A nanobody against a DUF6968 domain-containing protein

The surface that the nanobody covers on this DUF6968 domain-containing protein from Oxalobacteraceae consists of one face of a helix and the strands and loops beside it. Along the helix, leucines lie among arginine, glutamine and histidine side chains, while the neighbouring segments present a tyrosine, a proline and several glycines. All structures and binding effects described here come from computation, and none has been measured.

Target sequence: MKIENPTIIATEEIIWLREDGDEILIQANVGKPYEQVGAWACPAALIGVDGRYPDIVGGSSMQALHLAIRLIRQRLEHLIDAGEVLLYRNDRNCRWDLDSLNTSFGLG

Starting nanobody sequence: QVQLQESGGGLVQAGGSLRLSCAASGNDIEGMLVGWYRQAPGKEREFVAGIFDDLEFYADSVKGRFTISRDNAKNTVYLQMNSLKPEDTAVYYCAAFDFTIMQDYWGQGTQVTVSS

Here is the predicted structure of the unmutated complex.
Amino acid sequence: MKIENPTIIATEEIIWLREDGDEILIQANVGKPYEQVGAWACPAALIGVDGRYPDIVGGSSMQALHLAIRLIRQRLEHLIDAGEVLLYRNDRNCRWDLDSLNTSFGLG
Amino acid sequence: QVQLQESGGGLVQAGGSLRLSCAASGNDIEGMLVGWYRQAPGKEREFVAGIFDDLEFYADSVKGRFTISRDNAKNTVYLQMNSLKPEDTAVYYCAAFDFTIMQDYWGQGTQVTVSS
């Protein structure tokens, strides 16, 4: 259940520092919500980690958008909890943690 | 590989209830995004409900009437369907999305028929 060529409306870029010193650019993308039969769907992706998710469904465009953002936040939280090192793209001395996830993606 | 088996469909009168089960084998579905979809004859397949961790997703047409849940010990996801309407008549499919390999798995479906 994925709309073709979604319009990306928001992106967060994150540096995933691997154990061998390699850096992977993560792009957390949210697309424009669109109407389905009896629902709304929101494209979501975590490029560099999971790729594109099935479009996230809610009862309204606002709810679909909110749930898409929550799914992304939760997947990033799973990475942090697993010990992965996620850095700010513009400051490699700053790590993403639960506080920065809350600031950028909302409370979990 | 993951295999999904739906069960619990059948014939029920309007206002009644059914509980669908999606039993998984081959790998744990904990940590996957699991969803229920339905397709009535001549119509497009539509999303019904989904679950990931503690996040629950519902189509507007079933919100308040259907509840999705997960039992990790039984490797099973449930769809409790209450206050059923004839419009809920469809084949119901379970699908699971595995984030680690970016792959979908689909069940064969179970028929739900709601009579007046």

Residues are numbered sequentially along each chain, without an antibody numbering scheme. Mutations are always in the binder, and each design is made from and compared with the best so far, called the current lead. At the start, binder F52 and L55 in CDR2 rest on the target helix around L71, F97, F99 and M102 in CDR3 cover the region around target Y53, and framework residue D60 forms a backbone hydrogen bond with target G38.

The first design combines A59M in CDR2 with F99Y in CDR3, and predicted binding is reduced. Binder A59 only grazes target G38 and A39, whereas F99 lies against target D50, Y53 and R75. The mutant cannot be placed on the target with confidence, so neither the longer methionine nor the added hydroxyl can be singled out as the cause. The starting sequence remains the current lead.

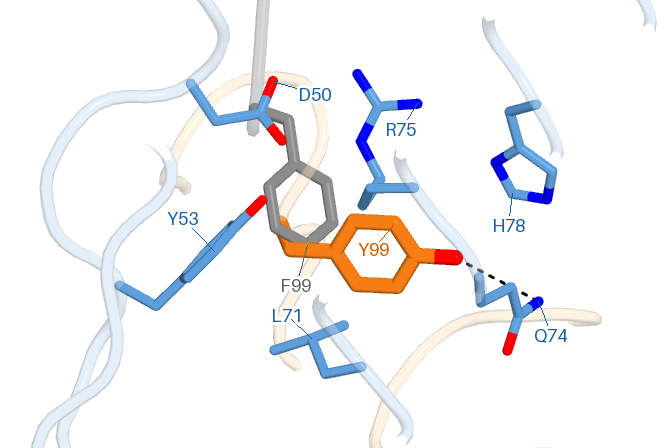
F99Y beside target D50, Y53 and R75, with the old side chain in gray, the new one in orange and target residues in blue. The close-ups each come from a single predicted structure, whose polar contacts are dashed; some don't hold up in repeat predictions, and the text doesn't count them.

With F57S in CDR2 and F99I in CDR3, predicted affinity increases greatly. Binder F57 packs against target I56 and L67; the serine instead hydrogen bonds to target Q63 and the backbone of G59. Isoleucine at 99 keeps R75 but exchanges D50 and Y53 for L71 on the target helix. The whole pose shifts, bringing binder F47 onto target A39 and G58 and moving binder F52 from target R75 and H78 toward R70. The smaller side chains may let the nanobody settle more snugly, although their contributions cannot be separated. Both mutations pass into the current lead.

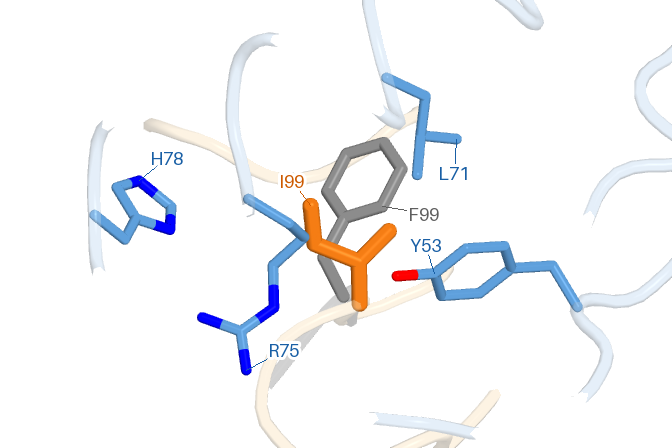
F99I near target Y53, L71 and R75, with the old binder superimposed on the new pose.

Shortening that CDR3 residue with I99V is predicted to be harmful. Valine still touches target L71 and R75 and adds Y53, but binder F97 loses its contact with that tyrosine, and binder S57 its hydrogen bond to target G59. Isoleucine's extra carbon may help seat the rest of the interface, and I99 is kept.

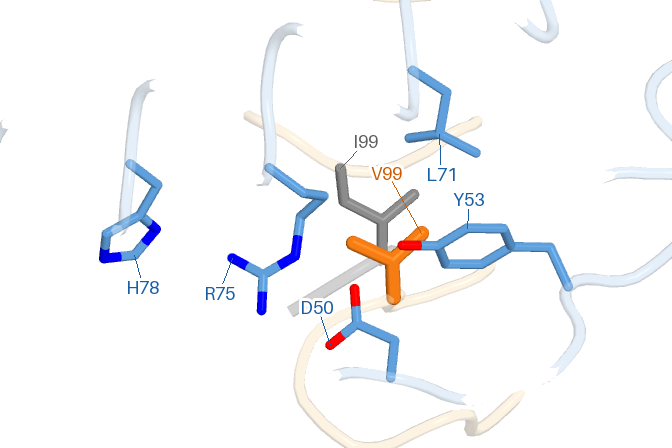
I99V among target Y53, L71 and R75.

Predicted binding is improved by T100R, at the next position in CDR3. Threonine scarcely reaches target R75 and H78, whereas the long arginine lies against H78 and hydrogen bonds to it. Binder I99 also gains packing on H78 and a backbone hydrogen bond to R75. The longer side chain seems to secure the loop on this end of the helix, and R100 joins the current lead.

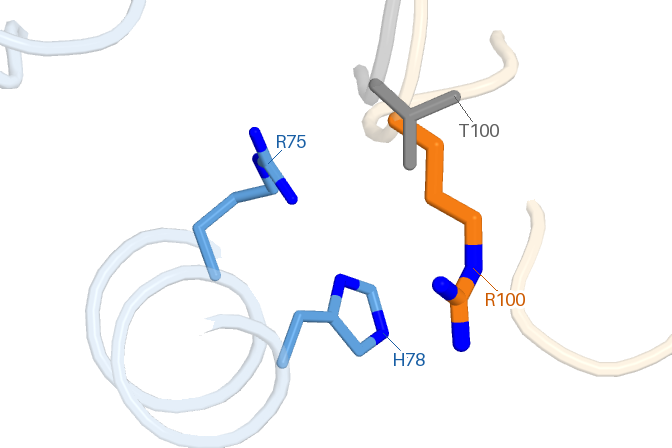
T100R beside target R75 and H78.

F97I, also in CDR3, sharply decreases predicted affinity. The phenylalanine packs against both Y53 and P54 of the target, and isoleucine retains only the proline. The hydrogen bonds from binder I99 to R75 and from R100 to H78 disappear as well, suggesting that the ring supports the loop beyond its own contacts. The mutation is dropped.

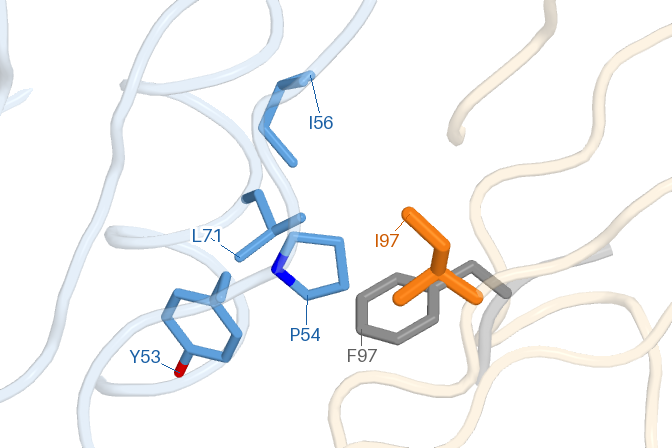
F97I near target Y53 and P54.

F97E is likewise predicted to be very harmful. It puts a carboxylate where a ring packs against target Y53 and P54, and no reliable pose emerges. Burying a charge on this largely nonpolar patch would probably be costly, and F97 stays.

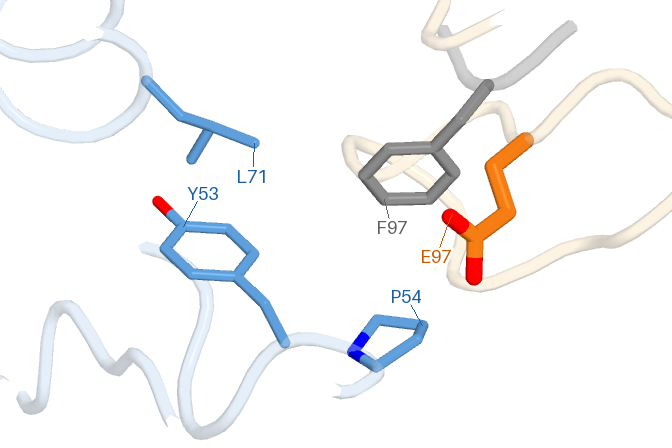
F97E with target Y53, P54 and L71.

Pairing L55G with S57N in CDR2 greatly reduces predicted binding. In the current lead, L55 covers target H66, L67 and R70, while S57 touches Q63 and hydrogen bonds to the G59 backbone. Glycine removes the hydrophobic side chain and asparagine needs more room than serine. Either could be responsible, but the modelled pose is too uncertain to tell, and neither is retained.

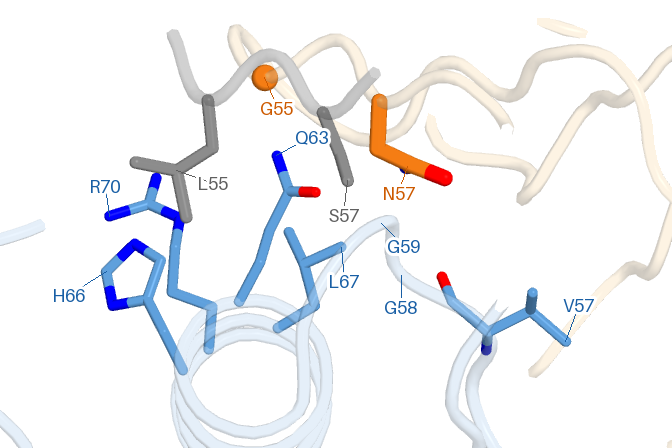
S57N and L55G near target G59, Q63, H66, L67 and R70.

The CDR2 mutation L55I is predicted to be helpful. Isoleucine keeps target L67 and R70 and gives up H66. Nearby, binder D53 gains packing on R70 and a hydrogen bond to Q74, and S57 comes to rest on target G58. Against this, binder D54 loses its salt bridge with R70, and F47 leaves target A39 and G58. Branching closer to the backbone may fit the loop better to the helix, though these mixed changes give no clear explanation. This design becomes the current lead.

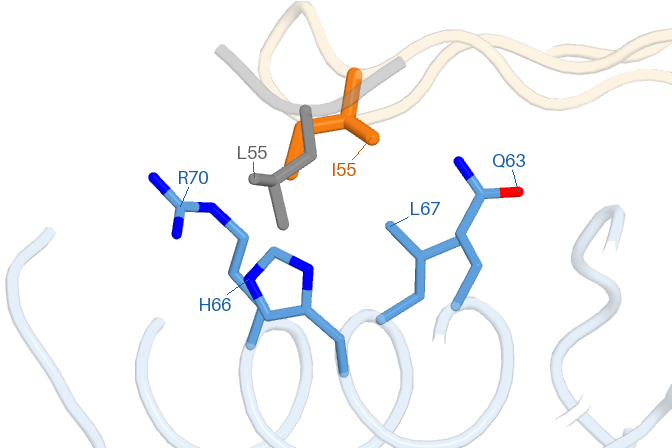
L55I against target H66, L67 and R70.

R100Q leaves predicted binding essentially unchanged. Glutamine still packs on target H78 without the arginine's hydrogen bond, and the bond from binder D53 to target Q74 also lapses. Since glutamine serves about as well as arginine, which outperforms threonine, reach probably matters more here than positive charge. The current lead keeps R100.

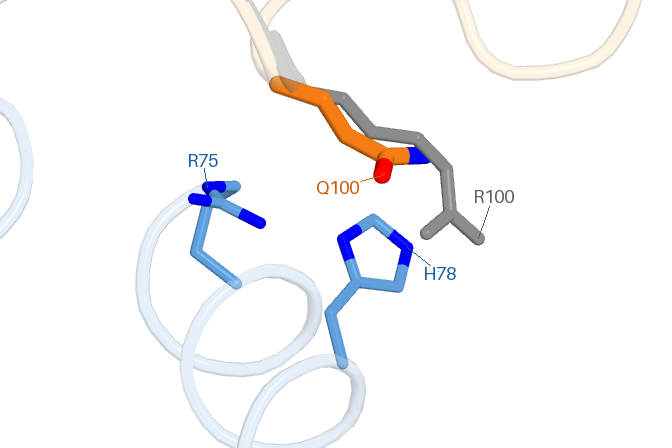
R100Q beside target R75 and H78.

Predicted affinity decreases steeply with M102G in CDR3. Methionine lies across target D50 and Y53, whereas glycine makes no lasting contact. Binder I99 also loses its packing on R75, and R100 its hydrogen bond to H78. Lost packing and a more flexible backbone may together loosen the loop, and M102 is retained.

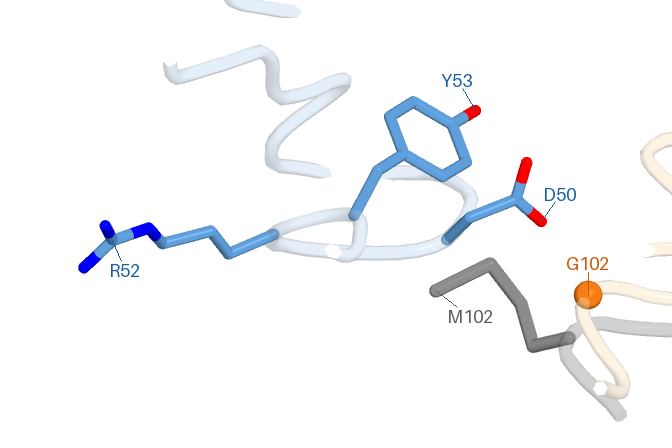
M102G near target D50, R52 and Y53.

The CDR3 mutation F97L strongly reduces predicted binding. Like isoleucine, leucine keeps target P54 but misses Y53, and the hydrogen bond between binder R100 and target H78 is again absent. Hydrophobicity alone appears insufficient without the ring's breadth, so the current lead stands.

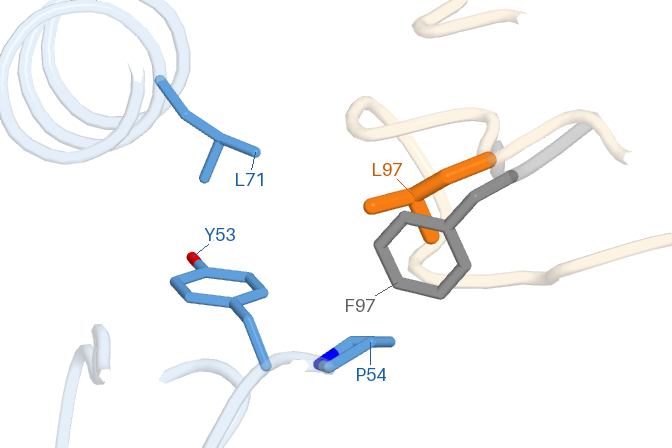
F97L with target Y53, P54 and L71.

D53F in CDR2 is predicted to be harmless, with no clear gain. The aspartate forms a salt bridge with target R70 and a hydrogen bond with Q74, and phenylalanine simply packs against both. Binder I55 picks up target H66, and I99 picks up Q74. The new packing may offset the lost polar bonds, and D53 stays in place.

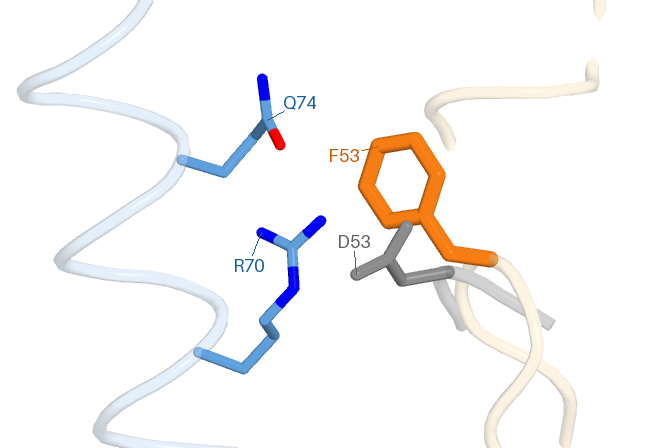
D53F against target R70 and Q74.

With F52P, also in CDR2, predicted affinity decreases. Phenylalanine spans R70, L71 and Q74 of the target helix, but proline reaches only L67. Binder L33 moves from target I56 to L71, the D53–Q74 hydrogen bond and F97–Y53 packing are lost, and binder R100 approaches the similarly charged target R75. Removing the large ring seems to disturb all three binding loops, and the mutation is set aside.

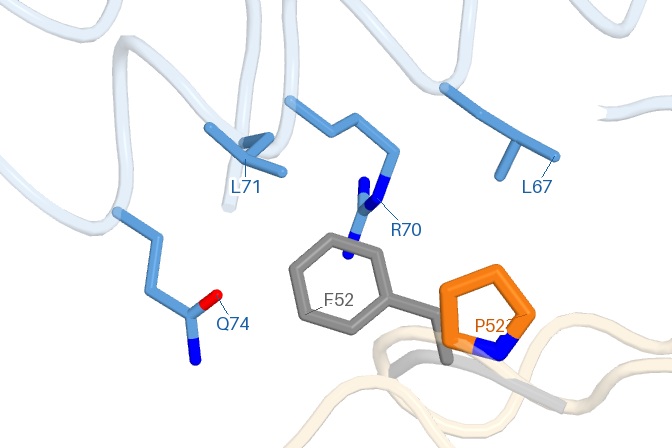
F52P near target L67, R70, L71 and Q74.

Predicted binding is much reduced by F97Q. Glutamine offers a neutral amide in place of the ring on target Y53 and P54, and no dependable pose is found. Charge therefore cannot be the whole explanation for the glutamate result. All four replacements share the loss of the aromatic ring, which the current lead keeps.

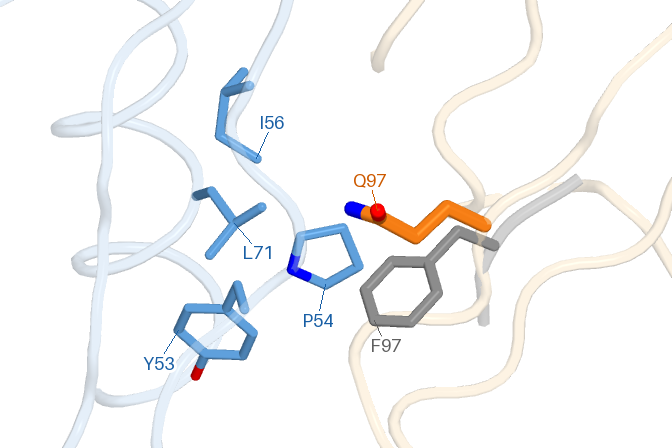
F97Q near target Y53, P54 and I56.

F52L in CDR2 is predicted to be harmful. Leucine holds target R70 and L71 and adds L67, but misses Q74. Although the backbone of binder G31 now hydrogen bonds to Q74, binder D53 loses both its own bond to that residue and its packing on R70. As with proline, the smaller side chain seems less able to position its neighbours, so F52 remains.

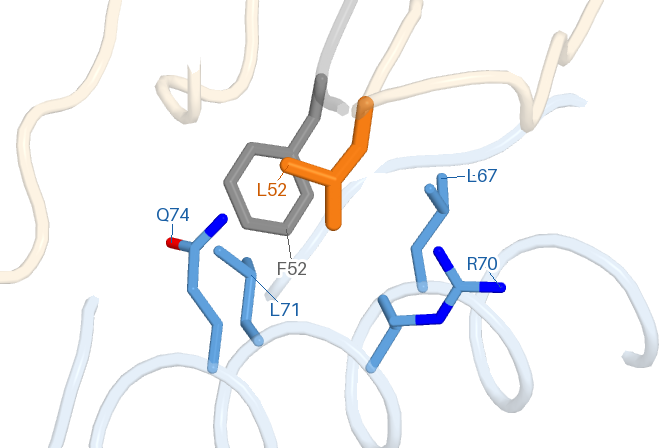
F52L against target L67, R70, L71 and Q74.

Predicted binding is about the same after D53T. Threonine replaces the aspartate's salt bridge to target R70 with a hydrogen bond and no longer reaches Q74, while neighbouring binder D54 takes up a salt bridge with R70. This compensation may help explain the tolerance, although the phenylalanine result suggests that the position has no strict need for polarity. The current lead is unchanged.

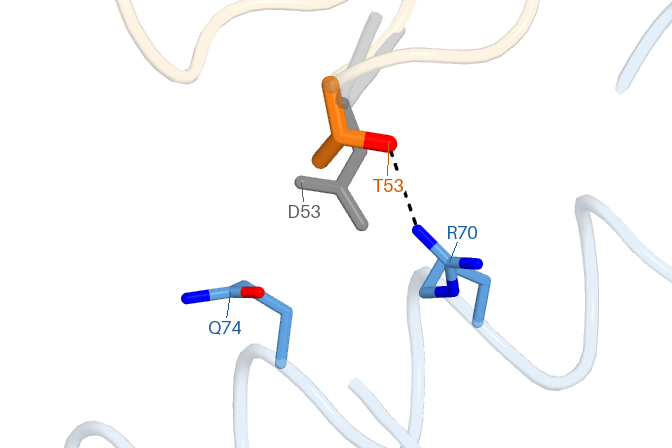
D53T beside target R70 and Q74.

The best design overall carries L55I, F57S, F99I and T100R. Its modelled interface is confident, and its predicted binding is greatly improved over the start.

Final nanobody sequence: QVQLQESGGGLVQAGGSLRLSCAASGNDIEGMLVGWYRQAPGKEREFVAGIFDDIESYADSVKGRFTISRDNAKNTVYLQMNSLKPEDTAVYYCAAFDIRIMQDYWGQGTQVTVSS

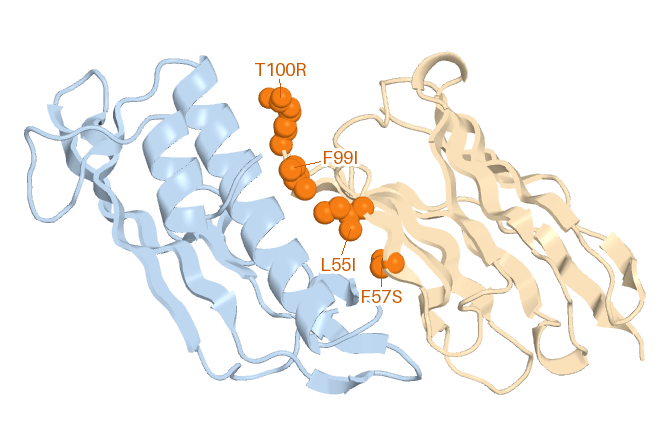
The final complex, with the target in pale blue, the binder in pale orange and side chains that differ from the start as orange spheres.

The predictions favor a binder that packs on both the target helix and the adjacent Y53 region. That region prefers phenylalanine at binder position 97, against Y53 and P54, and methionine over glycine at 102, against D50 and Y53. The helix prefers phenylalanine at 52 over R70, L71 and Q74, isoleucine at 55 on L67 and R70, isoleucine at 99 on L71, R75 and H78, and a long polar side chain such as arginine or glutamine at 100 to reach H78. Serine suits position 57, beside target G58, though its benefit is seen only together with F99I. Position 53 is permissive, accepting aspartate, threonine or phenylalanine. The changes to avoid are aliphatic or polar replacements at 97, smaller side chains at 52, 99 or 102, and the pairs A59M with F99Y and L55G with S57N.